Client: The target is eL30, a protein of the eukaryotic large ribosomal subunit, and the site is a mostly helical surface with adjoining loops.

Target sequence: MVAQKKTKKALENINSRLALVMKSGKYVLGYKQTLKTLRQGKAKLIIIANNTPALRKSEIEYYAMLAKTGVHHYNGNNIELGTACGKYFRVCTLSITDPGDSDIIRSMPSGDATEK

Starting antibody Fv: VH: DVQLQESGPSLVKPSQTLSLTCSVTGDSISDGFWSWIRKFPGNRLEYMGYVNFKGRTDYNPSLKSRISITRDTSKNQYYLDLNSVTTEDTATYYCANVPMEYWGQGTLVTVSA VL: DIVLTQSPATLSVTPGNSVSLSCRASQSISNYLHWYQQKSHESPRLLIKYASTLESGIPSRFRGRGRGTRFRLSINSVETEDFGMYFCQQLYRPLITFGGGTKLEIK

This is the structural model for those sequences.
Amino acid sequence: MVAQKKTKKALENINSRLALVMKSGKYVLGYKQTLKTLRQGKAKLIIIANNTPALRKSEIEYYAMLAKTGVHHYNGNNIELGTACGKYFRVCTLSITDPGDSDIIRSMPSGDATEK
Amino acid sequence: DVQLQESGPSLVKPSQTLSLTCSVTGDSISDGFWSWIRKFPGNRLEYMGYVNFKGRTDYNPSLKSRISITRDTSKNQYYLDLNSVTTEDTATYYCANVPMEYWGQGTLVTVSA
Amino acid sequence: DIVLTQSPATLSVTPGNSVSLSCRASQSISNYLHWYQQKSHESPRLLIKYASTLESGIPSRFRGRGRGTRFRLSINSVETEDFGMYFCQQLYRPLITFGGGTKLEIK
Repeated sequence: MVAQKKTKKALENINSRLALVMKSGKYVLGYKQTLKTLRQGKAKLIIIANNTPALRKSEIEYYAMLAKTGVHHYNGNNIELGTACGKYFRVCTLSITDPGDSDIIRSMPSGDATEK
Repeated sequence: DVQLQESGPSLVKPSQTLSLTCSVTGDSISDGFWSWIRKFPGNRLEYMGYVNFKGRTDYNPSLKSRISITRDTSKNQYYLDLNSVTTEDTATYYCANVPMEYWGQGTLVTVSA
Repeated sequence: DIVLTQSPATLSVTPGNSVSLSCRASQSISNYLHWYQQKSHESPRLLIKYASTLESGIPSRFRGRGRGTRFRLSINSVETEDFGMYFCQQLYRPLITFGGGTKLEIK
């Protein structure tokens, strides 16, 4: 697979940073809770799995644009993102409200955490 | 259910400030994005701007020098002030959330000497 | 600014017939387009979100389609309550803009 902006190392780095958010930070999982954090202004970073339905992706991106919250398009499906969050269920979207000890927000690769 | 209601004067003289209130029930304006839109004679709609969850605003550049949108979360109200009006500001003014699922009834404001 | 051009400006139709309304964007806006209906002396009513998603409570005779620069709103078997103004709105950029509207009137 050719993902010119994405590598196995970059995905592994994001997963480790995400795991640290799960341990030390604050977050919500799922579409409805993610939108709620955007409307409340609590969202610091949104992560969207690559198989998120297009309508949900469009709506999240719109609210993120209004809230000036970065969106990272995770290079993995909702199973892989769920696993990266340390969960036994699929995660299509999540909102990080407090990165805790993680540098995930500062470390976002160019073009993956862009605001729209 | 969410309801919005505009209130304010229906007649304003040129060069004065047009001031309107939007009263919101069924949702808190402490969250989300709350906008003003106007409709001119001839059915042209113009987005004016919004105020967000932190009280920060984003205005249509064509109005930026004259517009102020503010809020009072304790009253669950937000406000439009449009300075230095002319007869070209005659329109029906609406408040609405963003992305405009809920609209007020609209209030006609006439700017006339 | 993103300009939305609606056509036709006026569309006359006999109840029971179907119609299609056009909205063209001056640049690609993906699917960031909403459709509104406004009857006389009423506020606008959201019909379609994100080009094709029917808003809750809107009759299934309304259908939105399109992506990029060309969008259409279809009404199958127009009913008498459907007459009024129809507006498209883009939300691709923070500066929201509306089309000039199409008036749907009885023939």

Consultant: Every structure here is a model, and every effect on binding is an estimate that no experiment has tested. Numbering runs sequentially along each chain and follows no antibody scheme.

At the start, the heavy chain covers target Arg39 to Gly41, Leu66 and Ala67. The light chain meets target Leu55, Ser58, Glu59, Glu61 and Met65, and both chains touch target Tyr62. Each step modifies the incumbent, the best design so far, and is compared with it.

Client: Sort heavy-chain F33I with light-chain Y32G and T53E into one of three bins: stronger binder, weaker binder, or no change.

Consultant: Weaker binder, by a large predicted margin. In the incumbent, heavy-chain Phe33 in CDR-H1 rests against target Leu66 and Ala67. Light-chain Tyr32 hydrogen-bonds to target Glu61 and the Ser58 backbone, while light-chain Thr53 touches target Leu55. The variant cannot be placed reliably. Removing two aromatic rings may be the cause, but no change is isolated.

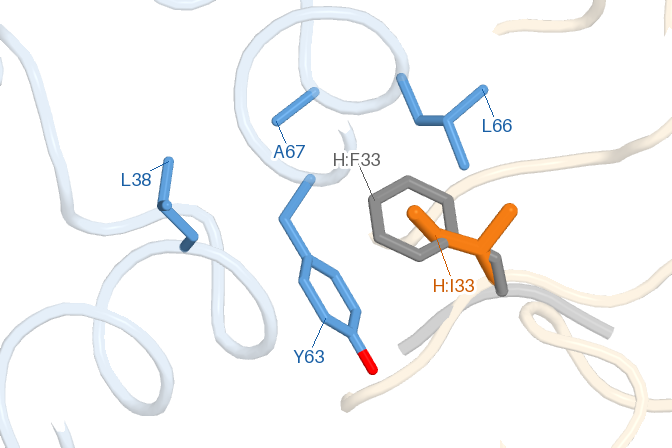
Heavy-chain F33I beside target Leu38, Tyr63, Leu66 and Ala67, with the old side chain gray, the new one orange and target residues blue. Here and below, any dashes link polar atoms that lie close in one sampled model; the text goes by what most predictions agree on, which may be fewer bonds.

Client: Does the variant with heavy-chain F53I and light-chain N31L and R93I bind less well than the incumbent?

Consultant: Yes, far less well in the prediction. Heavy-chain Phe53 in CDR-H2 normally lies against target Gln40, Gly41 and Ala67, and light-chain Arg93 grazes target Met65. Light-chain Asn31 makes a hydrogen bond to target Ser58 that a leucine side chain cannot form. The replacements' contacts are unknown because the binding geometry is uncertain.

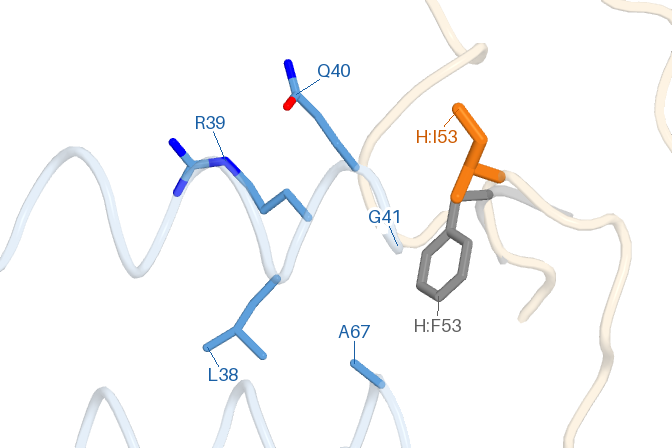
Heavy-chain F53I near target Gln40, Gly41 and Ala67.

Client: Will the target be bound less tightly after heavy-chain F33L and F53M?

Consultant: Yes, much less tightly, the model suggests, and no dependable complex emerges. Both original rings border target Ala67. Leucine and methionine remain hydrophobic, so a flat aromatic shape probably matters at one or both positions.

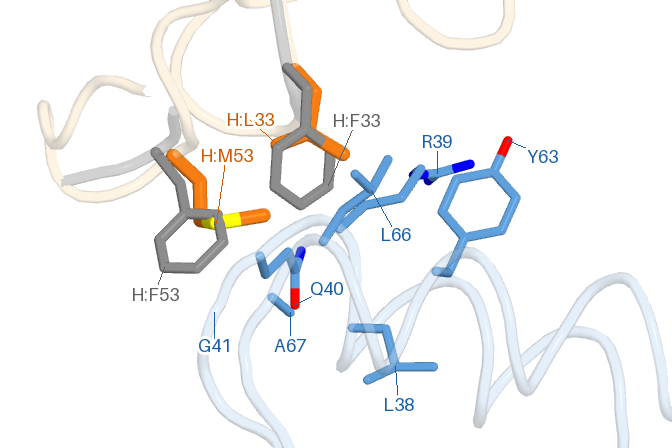
Heavy-chain F53M and F33L with target Gln40, Tyr63, Leu66 and Ala67.

Client: Are heavy-chain Y50L and F53Y, both in CDR-H2, tolerated without loss of affinity?

Consultant: No, predicted affinity falls sharply, and the docking is uncertain. Y50L removes a ring lying on target Leu66, while F53Y adds a hydroxyl to the ring beside target Gly41. Either lost packing or an awkwardly placed polar group could be responsible.

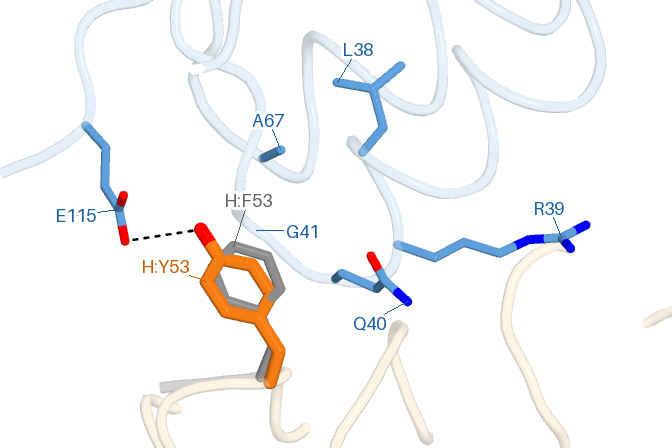
Heavy-chain F53Y near target Gln40, Gly41 and Ala67.

Client: I'm tempted to drop heavy-chain K54N with light-chain S52T. Would that mean missing a better binder?

Consultant: Yes, keep it; it is predicted to bind better and replaces the starting design as the incumbent. These CDR-H2 and CDR-L2 positions make no lasting contact with the target before or after, so the contacts do not explain the gain.

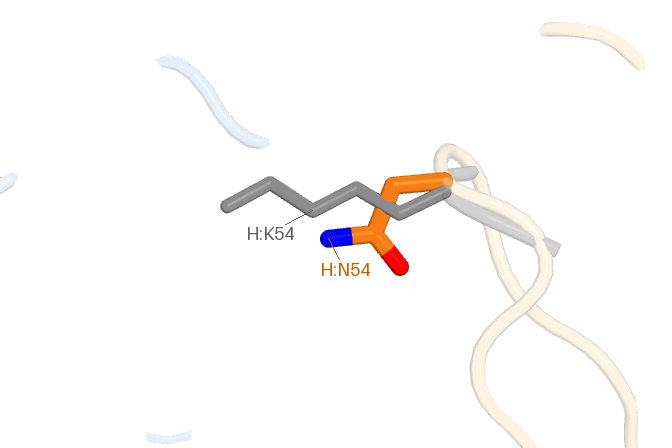
Heavy-chain K54N, with no target residue close enough to draw.

Client: Which bin takes light-chain Y50S with L91M: stronger, weaker or unchanged?

Consultant: Far weaker, as computed. Light-chain Tyr50 in CDR-L2 spans target Leu55, Ser58 and Glu59, and light-chain Leu91 in CDR-L3 meets target Tyr62. Serine is probably too small to cover that stretch of helix, though the variant has no trustworthy placement and methionine may also contribute.

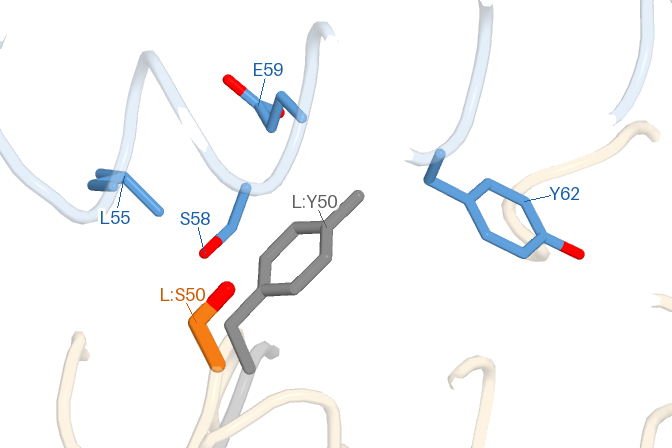
Light-chain Y50S facing target Leu55, Ser58, Glu59 and Tyr62.

Client: Does heavy-chain G32W with Y50M bind less well than the incumbent?

Consultant: Yes, it is expected to bind less well. In CDR-H1, Trp32 keeps glycine's backbone hydrogen bond to target Arg39 and adds packing against Arg39 and Tyr63. However, heavy-chain Tyr50 in this incumbent both covers target Leu66 and hydrogen-bonds to its backbone, whereas methionine only brushes it. That loss plausibly outweighs the added surface.

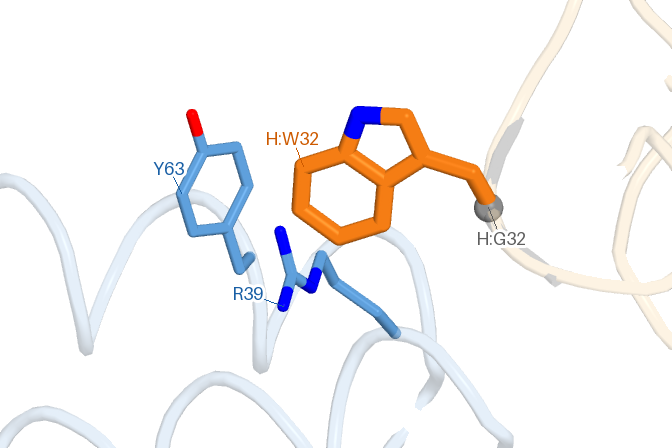
Heavy-chain G32W beside target Arg39 and Tyr63.

Client: Will the target be held less tightly after heavy-chain F33L and light-chain L91I?

Consultant: Yes, far less tightly by prediction, with no reliable bound arrangement. Heavy-chain Phe33 here reaches target Tyr63, Leu66 and Ala67, a patch leucine may cover poorly. Light-chain L91I also reshapes the side chain against target Tyr62, so the cause may be shared.

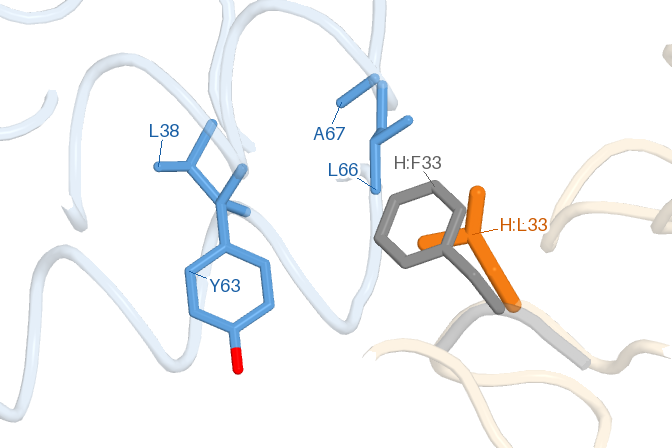
Heavy-chain F33L among target Leu38, Tyr63, Leu66 and Ala67.

Client: Are light-chain Y50F and L91I tolerated without loss of affinity?

Consultant: No, modelled affinity is lost. Light-chain Phe50 keeps tyrosine's partners and adds target Tyr62, which light-chain Ile91 still touches. Light-chain Lys49 even gains a salt bridge to target Glu59. These contacts do not account for the decline; the missing hydroxyl or altered branching might.

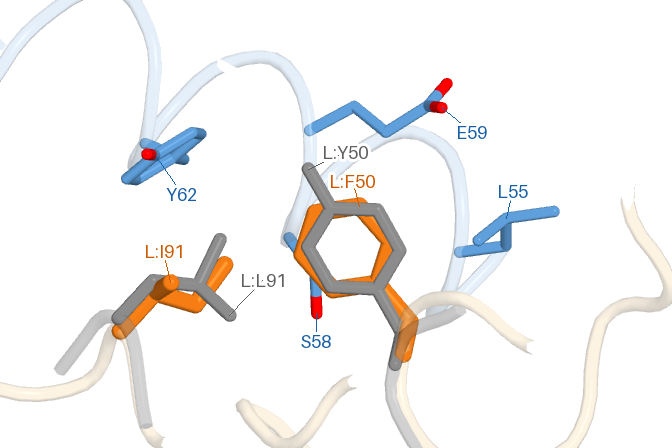
Light-chain Y50F and L91I with target Leu55, Ser58, Glu59 and Tyr62.

Client: Would dropping heavy-chain G32D and N54K with light-chain Y32F mean missing a better binder?

Consultant: No, predicted binding is about the same, so the incumbent stays. Heavy-chain Asp32 retains the backbone bond to target Arg39 and adds packing and a salt bridge there. Light-chain Phe32 in CDR-L1 touches target Ser58 and Tyr62, but loses tyrosine's hydrogen bonds to Ser58 and Glu61. Gain and loss may cancel. Heavy-chain position 54 remains out of steady contact.

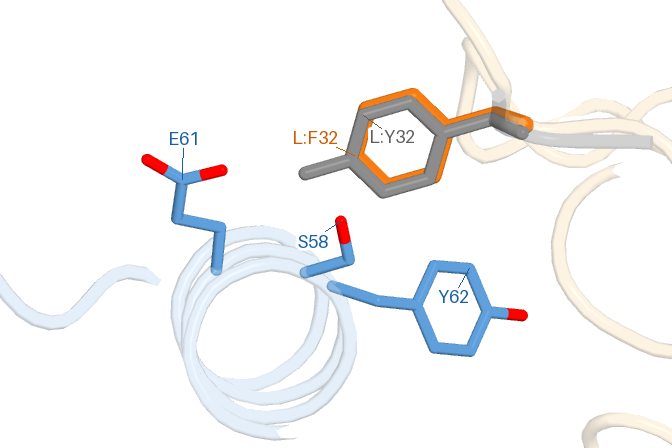
Light-chain Y32F near target Ser58, Glu61 and Tyr62.

Client: Sort heavy-chain M100L with light-chain P94E: stronger, weaker or no change?

Consultant: Stronger in the model, and both changes carry forward. Light-chain Glu94 in CDR-L3 preserves proline's packing against target Met65, and its negative charge pairs with target Lys68. That bridge may help, but heavy-chain Leu100 in CDR-H3 could contribute indirectly, although, like the methionine, it has no persistent target contact.

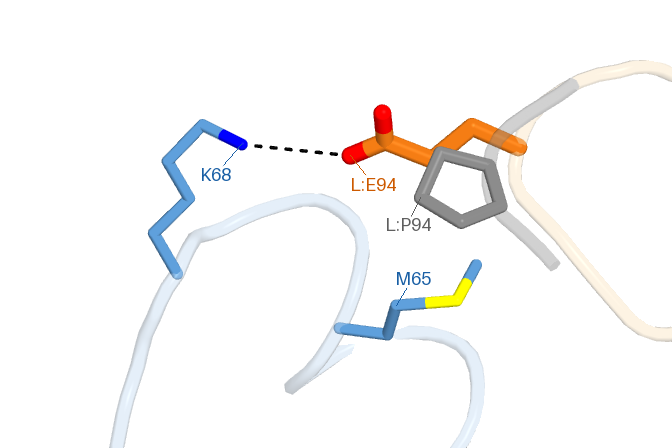
Light-chain P94E beside target Met65 and Lys68.

Client: Does light-chain L91M with I96V, both in CDR-L3, bind less well?

Consultant: Yes, less well, according to the prediction. Light-chain Met91 still meets target Tyr62, but the shorter Val96 gives up isoleucine's faint contact with that ring. Light-chain Tyr32 also loses its bond to the target Ser58 backbone. The fit around the ring may be looser.

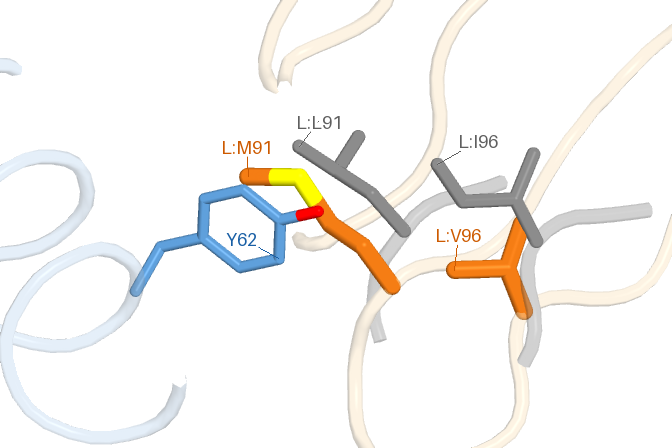
Light-chain L91M and I96V around target Tyr62.

Client: Will binding be less tight after light-chain S30I, N31F and L91Y?

Consultant: Yes, computed binding is far weaker. In CDR-L1, position 30 stays off the target, while Phe31 trades asparagine's hydrogen bond to target Ser58 for packing against Ala54 and Ser58. Light-chain Tyr91 keeps contact with target Tyr62. Light-chain Tyr32 loses its backbone partner, and light-chain Thr53 leaves target Leu55.

The added bulk may unseat the light chain, despite new bonds from heavy-chain Tyr50 and Asp58 to target Leu66 and Lys68, respectively.

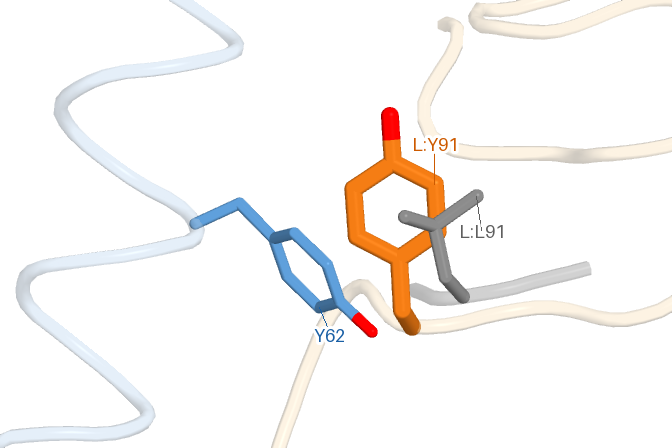
Light-chain L91Y beside target Tyr62.

Client: Are light-chain R93K and E94P tolerated without loss of affinity?

Consultant: Yes, with predicted affinity about unchanged; the incumbent stays. Light-chain Lys93 grazes target Met65 as arginine does. Light-chain Pro94 keeps its packing there but gives up the bridge to target Lys68. That bridge therefore looks dispensable, unless R93K compensates.

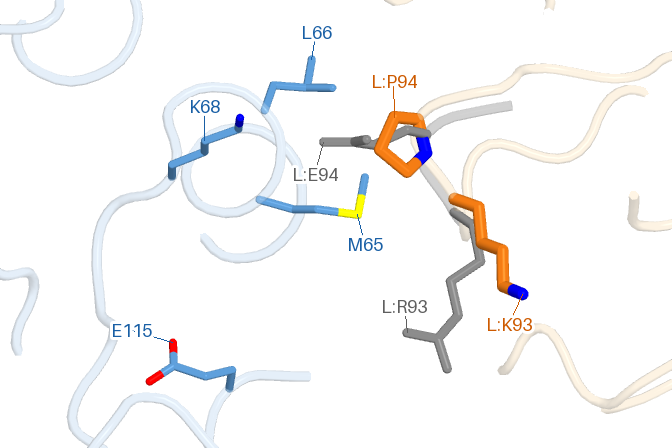
Light-chain E94P and R93K near target Met65, Leu66 and Lys68.

Client: I'm tempted to drop heavy-chain V98L with light-chain R93K and I96L. Would I miss a better binder?

Consultant: Yes, keep it; modelled binding improves, and all three changes enter the incumbent. Heavy-chain Leu98 in CDR-H3 holds target Leu66 but loses valine's contact with Tyr62. Light-chain Lys93 and Leu96 still only skim target Met65 and Tyr62, respectively.

Elsewhere, target Arg39 gains a salt bridge from heavy-chain Asp27 and packing from heavy-chain Asp31, and heavy-chain Phe33 picks up target Tyr63. Light-chain Tyr32 loses its bond to the target Ser58 backbone. The combination may seat the heavy chain better, but no single change earns the credit.

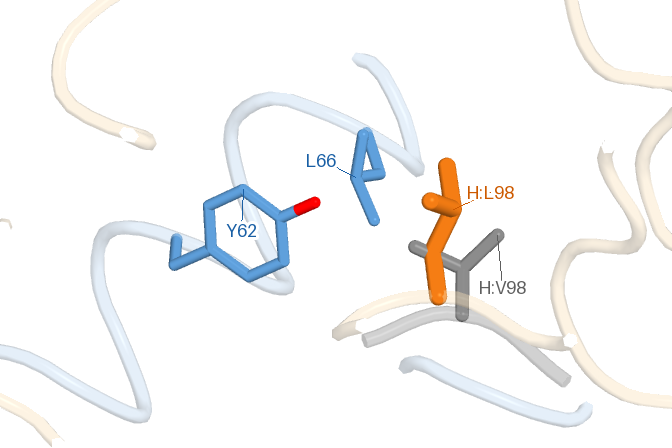
Heavy-chain V98L with target Tyr62 and Leu66.

Client: Stronger, weaker or unchanged for heavy-chain D27S and L98A with light-chain N31S?

Consultant: Much weaker, the model indicates. Heavy-chain Ser27 loses the bridge to target Arg39, heavy-chain Ala98 scarcely reaches target Tyr62 and Leu66, and light-chain Ser31 loses the bond to target Ser58. Contacts from heavy-chain Pro99 to target Tyr63 and light-chain Lys49 to target Glu59 also vanish.

Target Lys68 gains a bridge to heavy-chain Asp58 and escapes the like charge of heavy-chain Arg56, but that apparently cannot offset three shortened side chains.

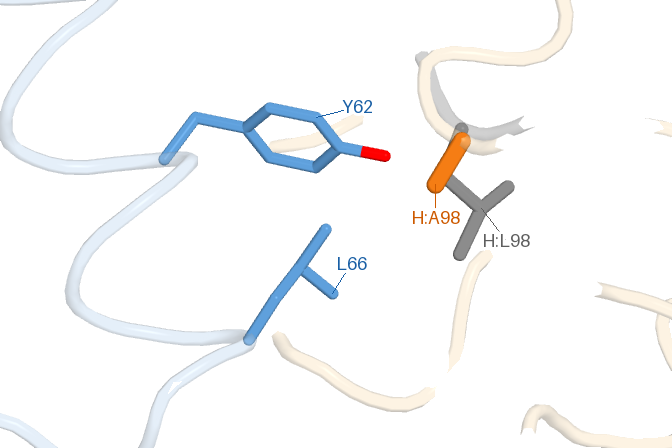
Heavy-chain L98A with target Tyr62 and Leu66.

Client: Does heavy-chain D27N with F33M, both in CDR-H1, bind less well than the incumbent?

Consultant: Yes, far less well as predicted. Neutral heavy-chain Asn27 loses the bridge to target Arg39, and heavy-chain Met33 keeps target Leu66 and Ala67 but misses Tyr63. The antibody shifts, separating heavy-chain Asp31 from target Arg39, heavy-chain Pro99 from target Tyr63, and light-chain Lys49 from target Glu59. The charge, the ring or both may hold its orientation.

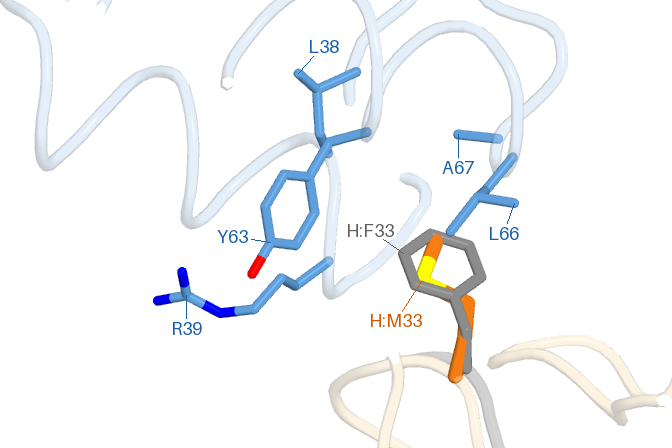
Heavy-chain F33M near target Arg39, Tyr63, Leu66 and Ala67.

Client: Which design is best overall?

Consultant: The one carrying heavy-chain K54N, V98L and M100L with light-chain S52T, R93K, P94E and I96L. It is predicted to bind far better than the start, and its interface is modelled with confidence.

Final sequence: VH: DVQLQESGPSLVKPSQTLSLTCSVTGDSISDGFWSWIRKFPGNRLEYMGYVNFNGRTDYNPSLKSRISITRDTSKNQYYLDLNSVTTEDTATYYCANLPLEYWGQGTLVTVSA VL: DIVLTQSPATLSVTPGNSVSLSCRASQSISNYLHWYQQKSHESPRLLIKYATTLESGIPSRFRGRGRGTRFRLSINSVETEDFGMYFCQQLYKELLTFGGGTKLEIK

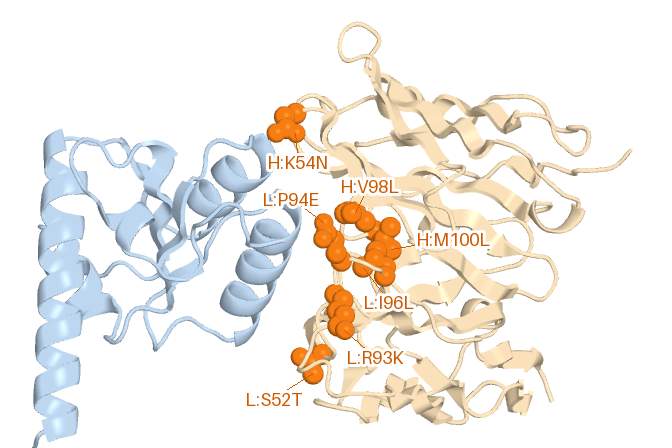
The final complex, with the target pale blue, the binder pale orange and side chains that differ from the start as orange spheres.

Client: What does this target want from a binder?

Consultant: The predictions favor aromatic rings at heavy-chain Phe33, Tyr50 and Phe53 around target Leu66 and Ala67, supported by heavy-chain Leu98 and Pro99. Target Arg39 suits an acidic partner, heavy-chain Asp27, and a backbone hydrogen bond from heavy-chain position 32.

On the light chain, they favor Tyr50 along the target helix, hydrogen-bonding Asn31 and Tyr32 facing target Ser58 and Glu61, and Leu91 against target Tyr62. Light-chain Lys49 and Glu94 complement target Glu59 and Lys68, though the latter bridge appears optional.

Every step combines changes, so these preferences are inferences. The predictions argue against removing the rings, replacing light-chain Leu91, or shortening several contacting side chains together. They favor keeping that core and making mostly modest substitutions around it.